Design review: a nanobody against a Xanthomonadales regulator of ribonuclease activity B domain-containing protein

Target, possibly a single domain of the protein: MDENGEVLWRLAAHGDDLSIARDIDFSLDFDNEQAALECGVFLFRNEFKVQLQPPLEDEPGSPWSVQVIAYMVPNHAEITHLEGYLKQVAGHFGGDCTGWGCLQQTGGVPAA

Starting nanobody (VHH): DVQLVESGGGSVQAGGSLRLSCAASGKFPNIYLMGWFRQAPGKEREGVAAGNRDGGYTYYADSVKGRFTVSLDNAENTVYLQMNSLKPEDTALYYCAADEDLDDGYIFKVEFPYWGQGTQVTVSS

Folding the sequences together gives this model.
């Protein structure tokens, strides 16, 4: 399995119910504010939920970041497809999609 | 650093059983989840089984359900994989893996942070 498959397996191994939709946060990183802003505006105009985040003051070398929040069921094909699209978009503006994450969803049901 | 050391691999005929062990040690161990992956020659690595430290949850690949059982010994920081009704298709290098608890329930796209060196299981017809 590829890296996304391993992350989904890891999520399930921690007790997640992968059938539950949740916010998936994709991180797009840029060397400068202008590139991040242009990419964020493009994605916002294409109906993505986005947040622009400046470099952290206490972490030298941290990038400008665009967080893309997608509400979806986290299946491998859809995550990998959206990741690929976001890599292309970020690349057009001189950045990269460096990862994704989400909150675990157990459905509020006791484990077992 | 966390170190994972597998043992118990070997050769067995189809229908046989083996029990794998993986002991975790290290200066600051905060392992919550331990489990097993395997990789057959020419194939991608796949998840096999995992269990949490609390003992309330186990997770299995469909291909091993009913044949393999994962268990954890918290006092020894050791995970076991009992493999019964072994098939030639189970032939692979078996890796122990470990993970910390999720940070406030959040998972980020990273591989399992801790891996063993692997132990070979060979099942002959």
């Amino acid at each position: 399995m590829d890296e996304n498959g391993e992350v989904l397996w890891r999520l399930a191994a921690h007790g997640d119910d992968l059938s539950i939709a949740r916010d998936i946060d994709f991180s797009l990183d840029f060397d400068n504010e202008q590139a991040a802003l242009e990419c964020g505006v493009f994605l916002f105009r294409n109906e993505f939920k986005v947040q622009l985040q400046p470099p952290l003051e206490d972490e030298p070398g941290s990038p400008w970041s665009v967080q893309v929040i997608a509400y979806m069921v986290p299946n491998h094909a859809e995550i990998t497809h959206l990741e690929g699209y976001l890599k292309q978009v970020a690349g057009h503006f001189g950045g990269d999609c460096t990862g994704w994450g989400c909150l675990q969803q157990t459905g509020g049901v006791p484990a077992a | 650093d966390v170190q994972l050391v597998e043992s118990g691999g070997g050769s067995v005929q189809a229908g046989g059983s083996l029990r794998l062990s993986c002991a975790a040690s290290g200066k600051f161990p905060n392992i919550y989840l331990m489990g097993w992956f395997r990789q057959a020659p020419g194939k991608e690595r796949e998840g096999v089984a995992a269990g949490n430290r609390d003992g309330g949850y186990t997770y299995y690949a469909d291909s091993v359900k009913g044949r393999f059982t994962v268990s954890l010994d918290n006092a020894e920081n050791t995970v076991y994989l009992q493999m019964n009704s072994l098939k030639p298709e189970d032939t692979a290098l078996y890796y122990c893996a470990a993970d910390e608890d999720l940070d406030d329930g959040y998972i980020f796209k990273v591989e399992f942070p801790y891996w063993g060196q692997g132990t070979q299981v060979t099942v002959s017809s």

The site comprised the target's N-terminus, a helix spanning E3 to H14, and a strand from W100 to L103, with D25 nearby. In the starting design, binder framework, CDR1 and CDR2 residues lay along the N-terminus and helix, while CDR3 contacted the helix and paired with the strand's backbone. Numbering is sequential along each chain and follows no antibody scheme. All structures and outcomes here were computed, and none is an experimental finding.

1. Where L33F, F108L and E111Q were made, predicted affinity fell, and the starting design remained the baseline. Binder L33 had rested against target A13 and H14, binder F108 against target G99 and W100, and binder E111 near the like-charged target E6. The mutant could not be placed reliably, so its contacts offered no explanation.

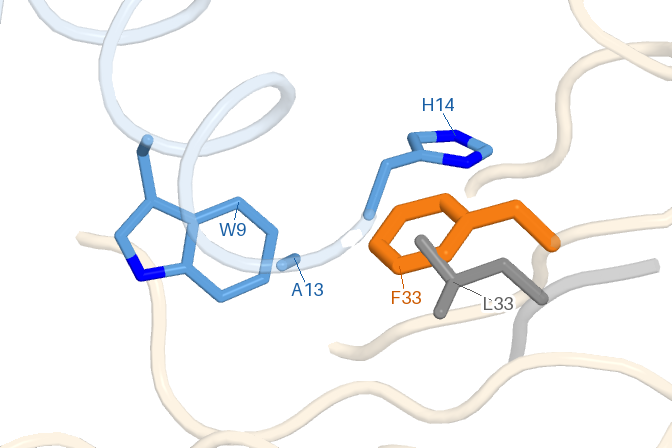
L33F beside target W9, A13 and H14, with the old side chain gray, the new one orange and target residues blue. Here and below, any dashes link polar atoms that lie close in one sampled model; the text follows the consensus of the predictions, so the two can differ.

2. With Y32M and D104K in place, the target was predicted to be held about as tightly, and the baseline stood. In CDR1, methionine gave up the tyrosine's contact with target H14, which suggested that this contact was dispensable. CDR3 position 104 only grazed target L103 with either charge.

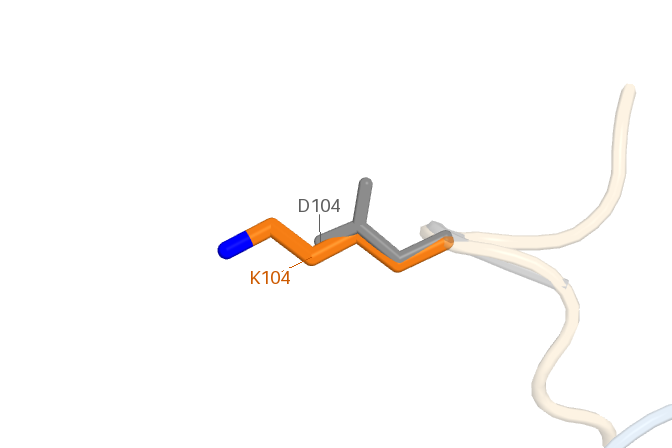
D104K, with no target residue near enough to be drawn.

3. The substitution set L102G and F108L was predicted to underperform the baseline by a wide margin and was dropped. In CDR3, L102 had leaned on target H14 and Q104, and F108 on target G99 and W100. Shrinking both side chains may have cost nonpolar contact, but no dependable pose emerged to support that reading.

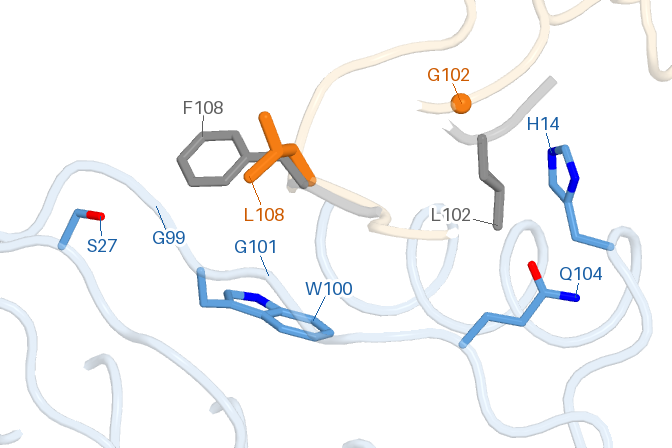
F108L and L102G with target H14, S27, G99, W100, G101 and Q104.

4. Where L102F and E111P were introduced, modelled affinity climbed, and the mutant became the baseline. Binder F102 kept the leucine's contacts with target H14 and Q104 and also reached R10 and L11 on the helix. Binder P111 removed a negative charge beside target E6, which gained a hydrogen bond to the backbone of binder F112. Fuller packing and reduced repulsion were both plausible causes.

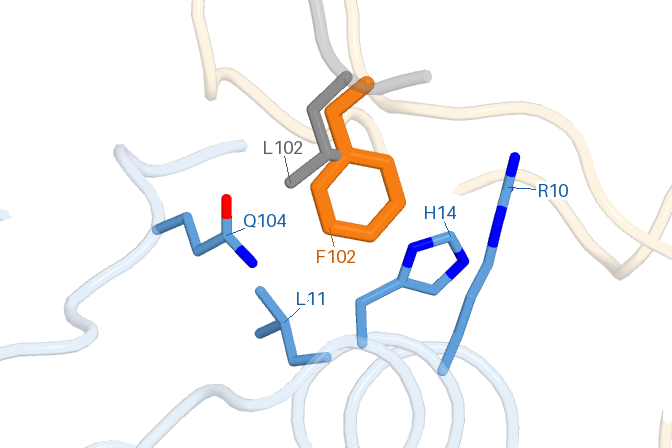
L102F among target R10, L11, H14 and Q104.

5. With N52R and I107A, the target was expected to be held more tightly, and both were carried forward. In CDR2, N52 had made no lasting contact, whereas the longer arginine lay against target H14 and hydrogen-bonded to its backbone. In CDR3, alanine lost the isoleucine's contacts with target V7 and R10 but kept target L11 and the backbone pairing with C102. The backbone of binder F108 also gained a bond to target R10, so the benefit could have come from either loop.

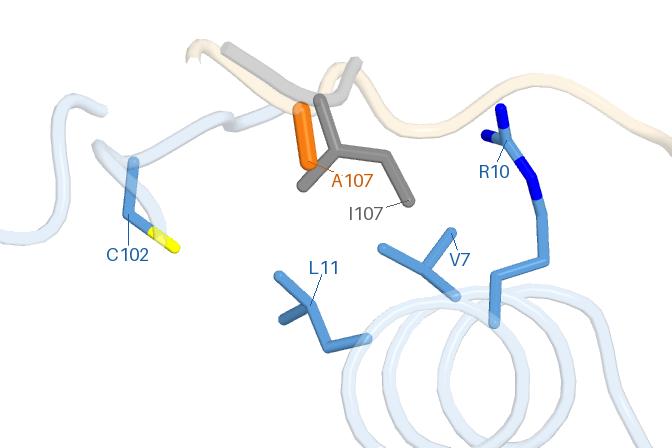
I107A with target V7, R10, L11 and C102.

6. The set Y32E, Y106L and F112I fell far below the baseline in the predictions and was discarded. Binder Y106 had hydrogen-bonded to target D25 and the G101 backbone while covering G101 to L103; leucine, lacking the ring and hydroxyl, touched only target L103. Binder position 32 lost target H14, and I112 traded packing against target E6 for a backbone hydrogen bond. The reduced hold on the strand was a likely contributor, though it was not isolated.

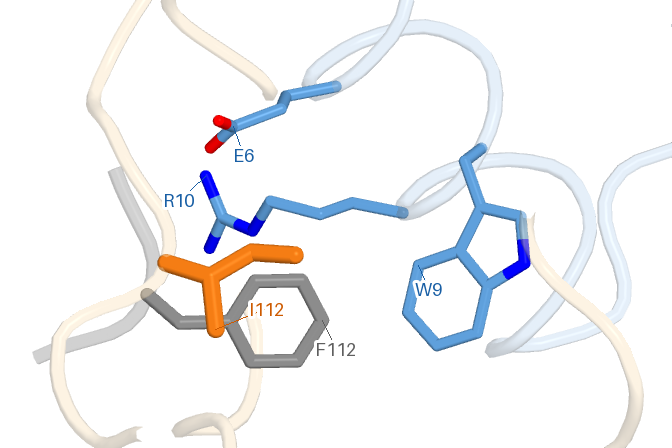
F112I beside target E6, W9 and R10.

7. Where L33V, K109G and V110K were made, predicted affinity rose, giving a new baseline. Binder V33 still met target A13 and H14, and K110 kept the backbone bond to target R10. Glycine at binder 109 surrendered the lysine's packing and its salt bridges to target E3 and E83, retaining only the backbone pairing with W100. Elsewhere, binder A50, A61 and D99 gained packing against target A13, W9 and R10, respectively. The contacts did not clearly explain the gain, although exposed salt bridges often contribute little.

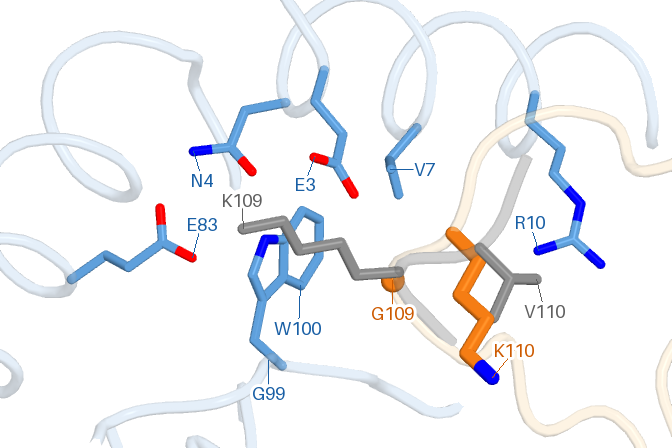
K109G and V110K with nearby target residues, including E3, V7, R10, E83 and W100.

8. Given P29S, N30S and F108I, the nanobody was predicted to hold the target about equally well, and the baseline was unchanged. CDR1 positions 29 and 30 had no persistent contact before or after. Binder position 108 bonded to target R10 through its backbone, an interaction that isoleucine supplied just as phenylalanine had.

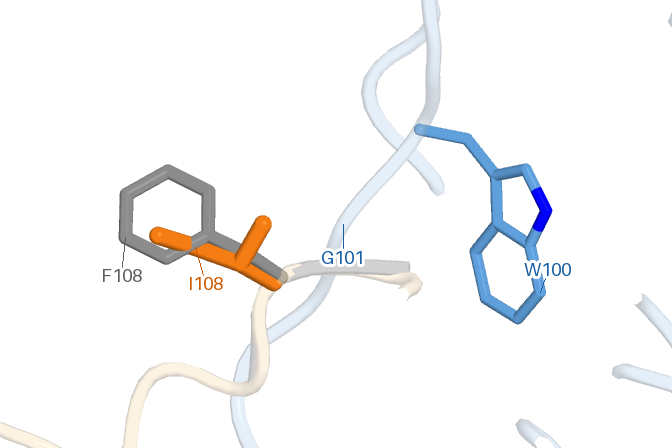
F108I beside target W100 and G101.

9. The set D101N, F102G and G109S was computed to underperform the baseline and was not kept. Glycine at binder 102 lost all the ring's contacts with target R10, L11, H14 and Q104. Binder S109 no longer paired with the backbone of target W100, while position 101 lost only a glancing contact with target H14. Binder F108 moved against the helix, but G105 and Y106 lost bonds to target Q104 and D25, suggesting a wider loosening of CDR3.

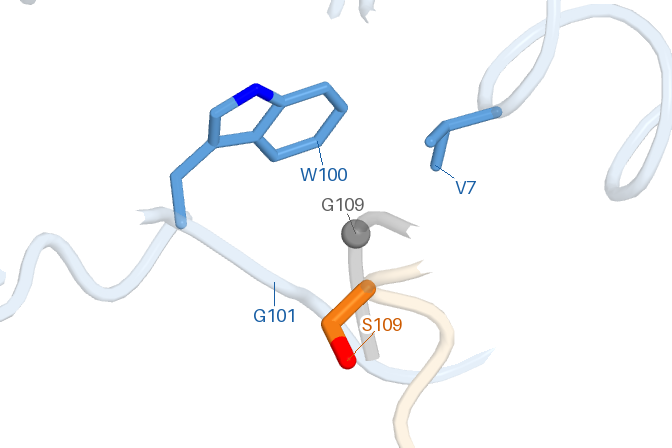
G109S near target V7, W100 and G101.

10. Where R53T and F108I were combined, predicted affinity was essentially preserved, and neither was adopted. CDR2 position 53 made no stable contact as arginine or threonine, so its charge appeared unimportant. Binder I108 again kept the backbone bond to target R10.

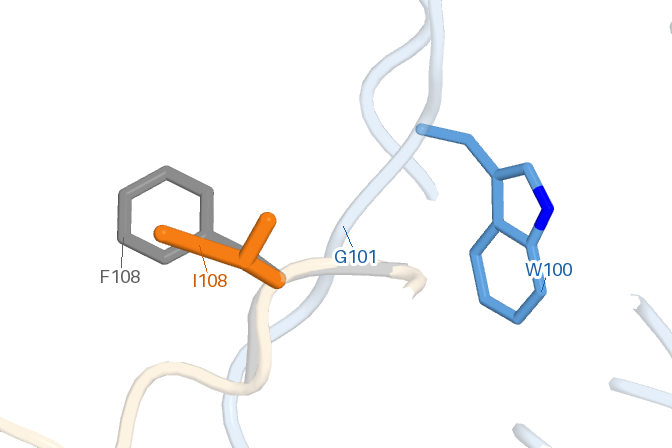
F108I with target W100 and G101.

11. With D101P and F108I, the target was expected to be held about as firmly, so the baseline stayed. Binder position 101 only brushed target H14 as either residue, and the backbone bond from position 108 to target R10 persisted. CDR3 apparently accommodated proline's restricted backbone at 101.

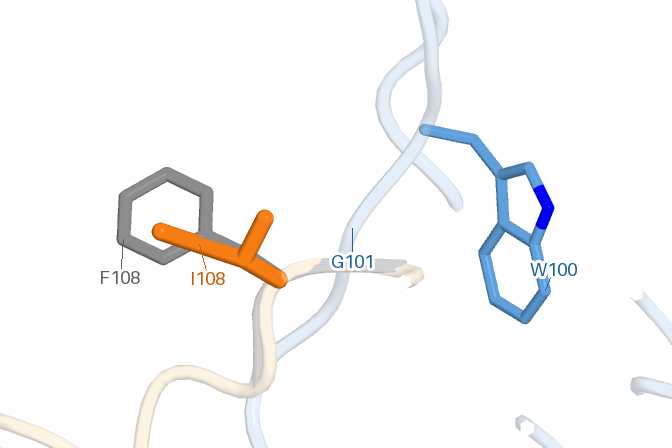
F108I next to target W100 and G101.

12. The set D54G, Y57S and A107T trailed the baseline in predicted binding and was set aside. In CDR2, Y57 had hydrogen-bonded to the backbone of target A12 and covered target A13 to G15 and V109; serine kept none of this. Binder G54 lost only faint contact with the target's C-terminus. Binder T107 gained a hydrogen bond to target R10 as the F108 backbone lost its own. Uncovering the end of the helix seemed the likeliest cost.

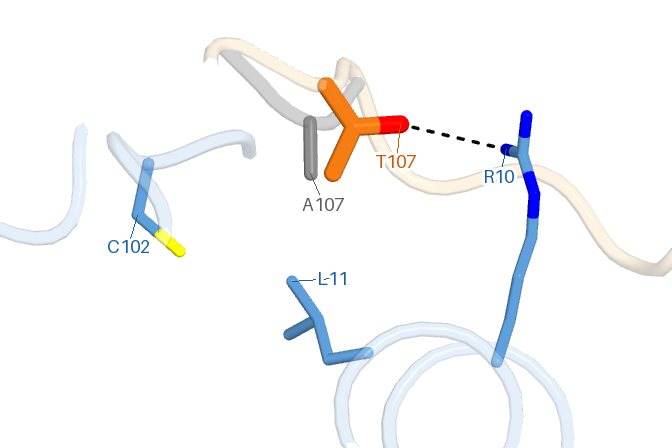
A107T with target R10, L11 and C102.

13. Where P29S, D101P and D103P were made, modelled affinity increased, and all three entered the baseline. Binder positions 29 and 103 had no settled contact before or after, and 101 still only skimmed target H14. Binder E44 gained a bond to the backbone of target D2, while binder D99 lost packing against target R10. These small shifts hardly explained the result; the prolines may have stiffened CDR3 in its bound shape.

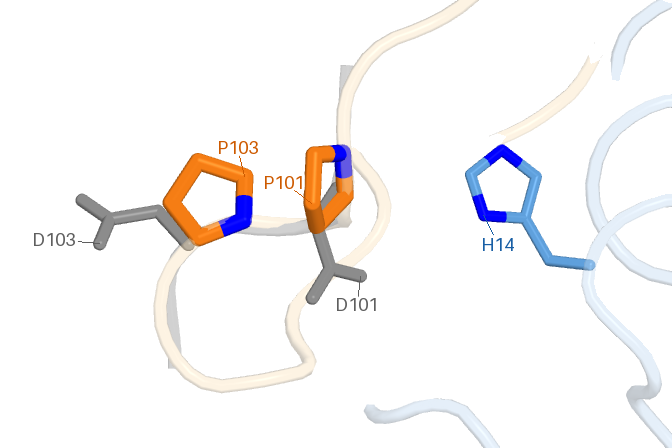
D101P and D103P with target H14.

14. With D99E, G105R and A107W, the target was predicted to be held more weakly, and the baseline was retained. Binder E99 preserved the bonds to target R10 and H14. Binder R105 exchanged backbone pairing with target Q104 for a salt bridge to D25, and binder W107 lay against target S27 and G99 to G101 instead of L11 and C102. Framework R45 also lost its pairing with target M1. The bulkier residues appeared to have shifted CDR3 along the strand.

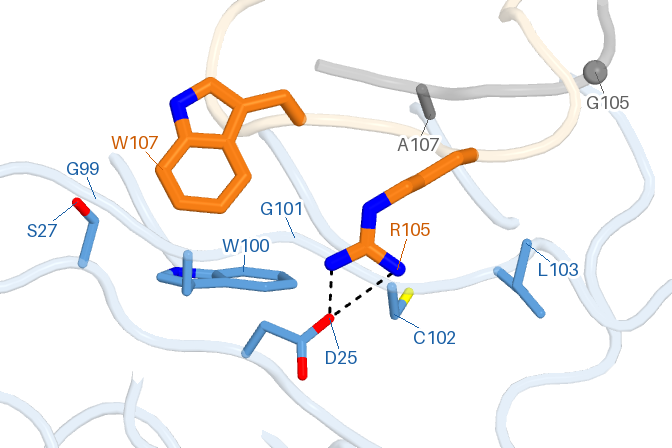
A107W and G105R near target D25, S27 and G99 to L103, with the old binder laid onto the new pose.

15. The set D99N, Y106N and F112K was predicted to fall far short of the baseline and was rejected. No trustworthy pose was obtained, leaving only the old contacts as a guide. Binder N99 lacked the charge that had paired with target R10, and N106 lacked the ring that had covered the strand. Binder K112 put a positive charge where phenylalanine had met target W9 and R10. Any of these could have hurt.

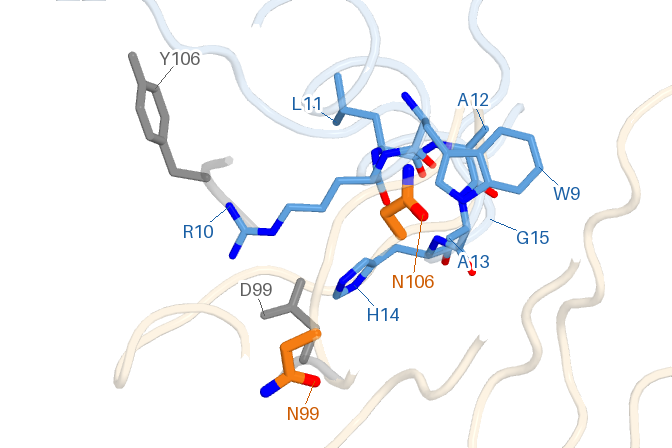
Y106N and D99N with target W9 to G15, the mutant laid onto the earlier design's pose.

16. Where Y106L and A107F were paired, predicted affinity declined, and neither was kept. Binder L106 again lost the hydrogen bonds to target D25 and G101. Binder F107 kept its backbone pairing and added packing against target V7, R10, W100 and C102, but framework E44 and R45 lost their bonds to target M1. The added nonpolar contact apparently could not offset these losses.

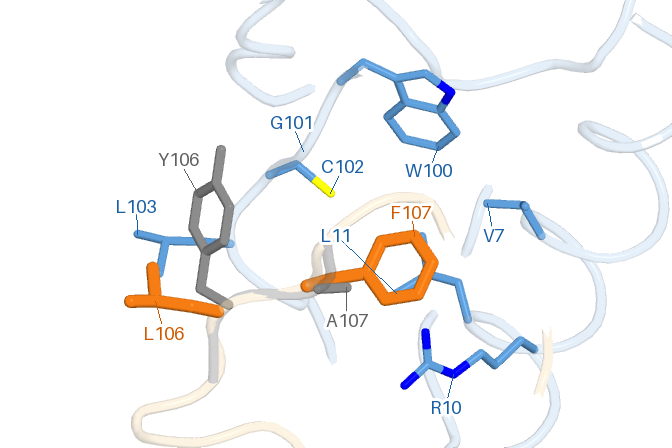
A107F and Y106L with target V7, R10, L11 and W100 to L103.

17. Given R52I, G105H and Y106V, the nanobody was expected to hold the target less tightly, and the baseline stood. Binder I52 still touched target H14 but could not hydrogen-bond to its backbone. Binder H105 kept its pairing with target Q104 and added side-chain contact there, whereas V106 scarcely reached the strand. The lost arginine and tyrosine interactions probably outweighed what histidine added.

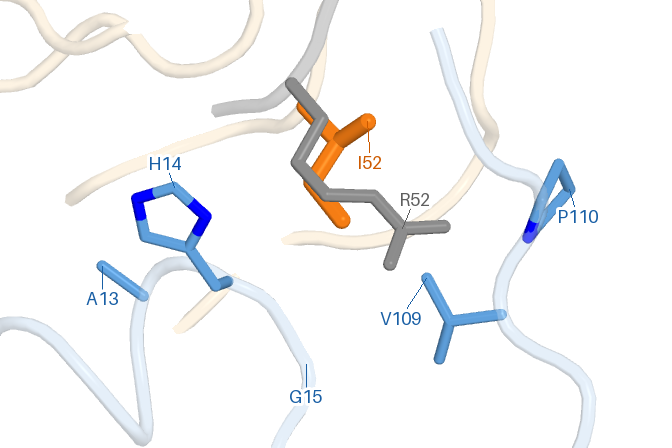
R52I near target A13, H14, G15, V109 and P110.

18. The set F102H and A107Q was computed to underperform the baseline greatly and was not adopted. Binder H102 retained target H14 but lost R10, L11 and Q104. Binder Q107 added contact with target R10 and a bond to the V7 backbone, while the backbone bond to R10 passed from binder F108 to P111. Polar side chains may have been poorly suited to the nonpolar surface around target L11.

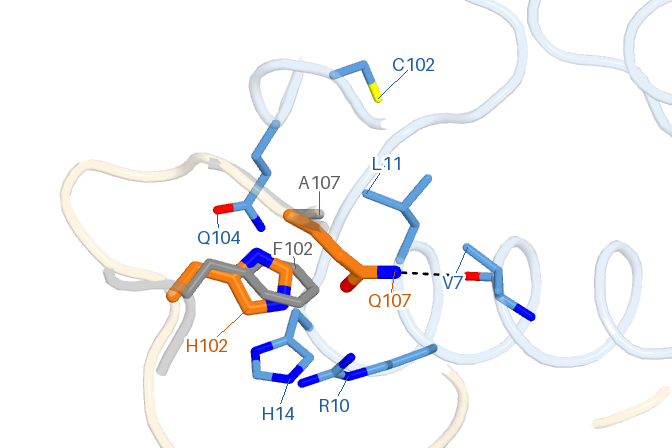
A107Q and F102H with target V7, R10, L11, H14, C102 and Q104.

The best design overall was mutant 13, which had a confidently modelled interface and was predicted to bind far better than the start. It carried P29S, L33V, N52R, D101P, L102F, D103P, I107A, K109G, V110K and E111P.

Final nanobody: DVQLVESGGGSVQAGGSLRLSCAASGKFSNIYVMGWFRQAPGKEREGVAAGRRDGGYTYYADSVKGRFTVSLDNAENTVYLQMNSLKPEDTALYYCAADEPFPDGYAFGKPFPYWGQGTQVTVSS

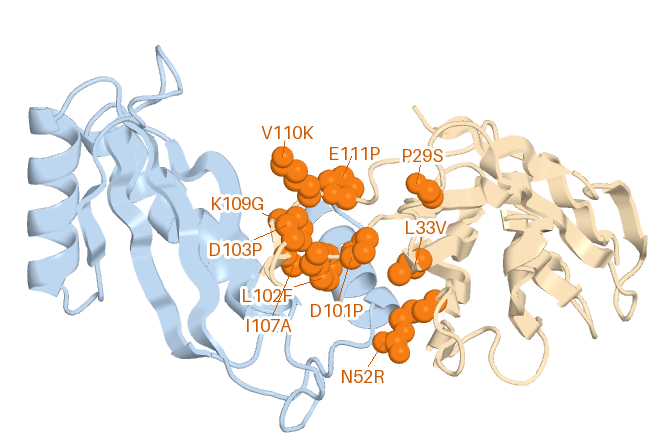
The whole final complex, with the target pale blue, the binder pale orange and side chains that differ from the start as orange spheres.

The predictions favored a binder that gripped the target's helix and strand together, although substitutions always came in groups, so each preference was an inference. On the helix, they favored phenylalanine at binder 102 against target R10, L11 and H14, an acid at 99 for target R10, and arginine at 52 with tyrosine at 57 to bond to the backbone at the helix's end. Binder F37, Y59 and F112 supplied aromatic packing around target W9, and framework E44 and R45 held the N-terminus. On the strand, they favored tyrosine at binder 106, reaching target D25, and small residues at 105, 107 and 109, whose backbones paired with target Q104, C102 and W100.

Prolines at binder 101, 103 and 111 accompanied predicted gains, while positions 29, 30, 53 and 104 tolerated change, as did 108 for isoleucine. The predictions disfavored every mutant that replaced binder Y106 or Y57, put glycine or histidine at 102, put leucine at 108, or enlarged A107, even when the larger side chain added contacts.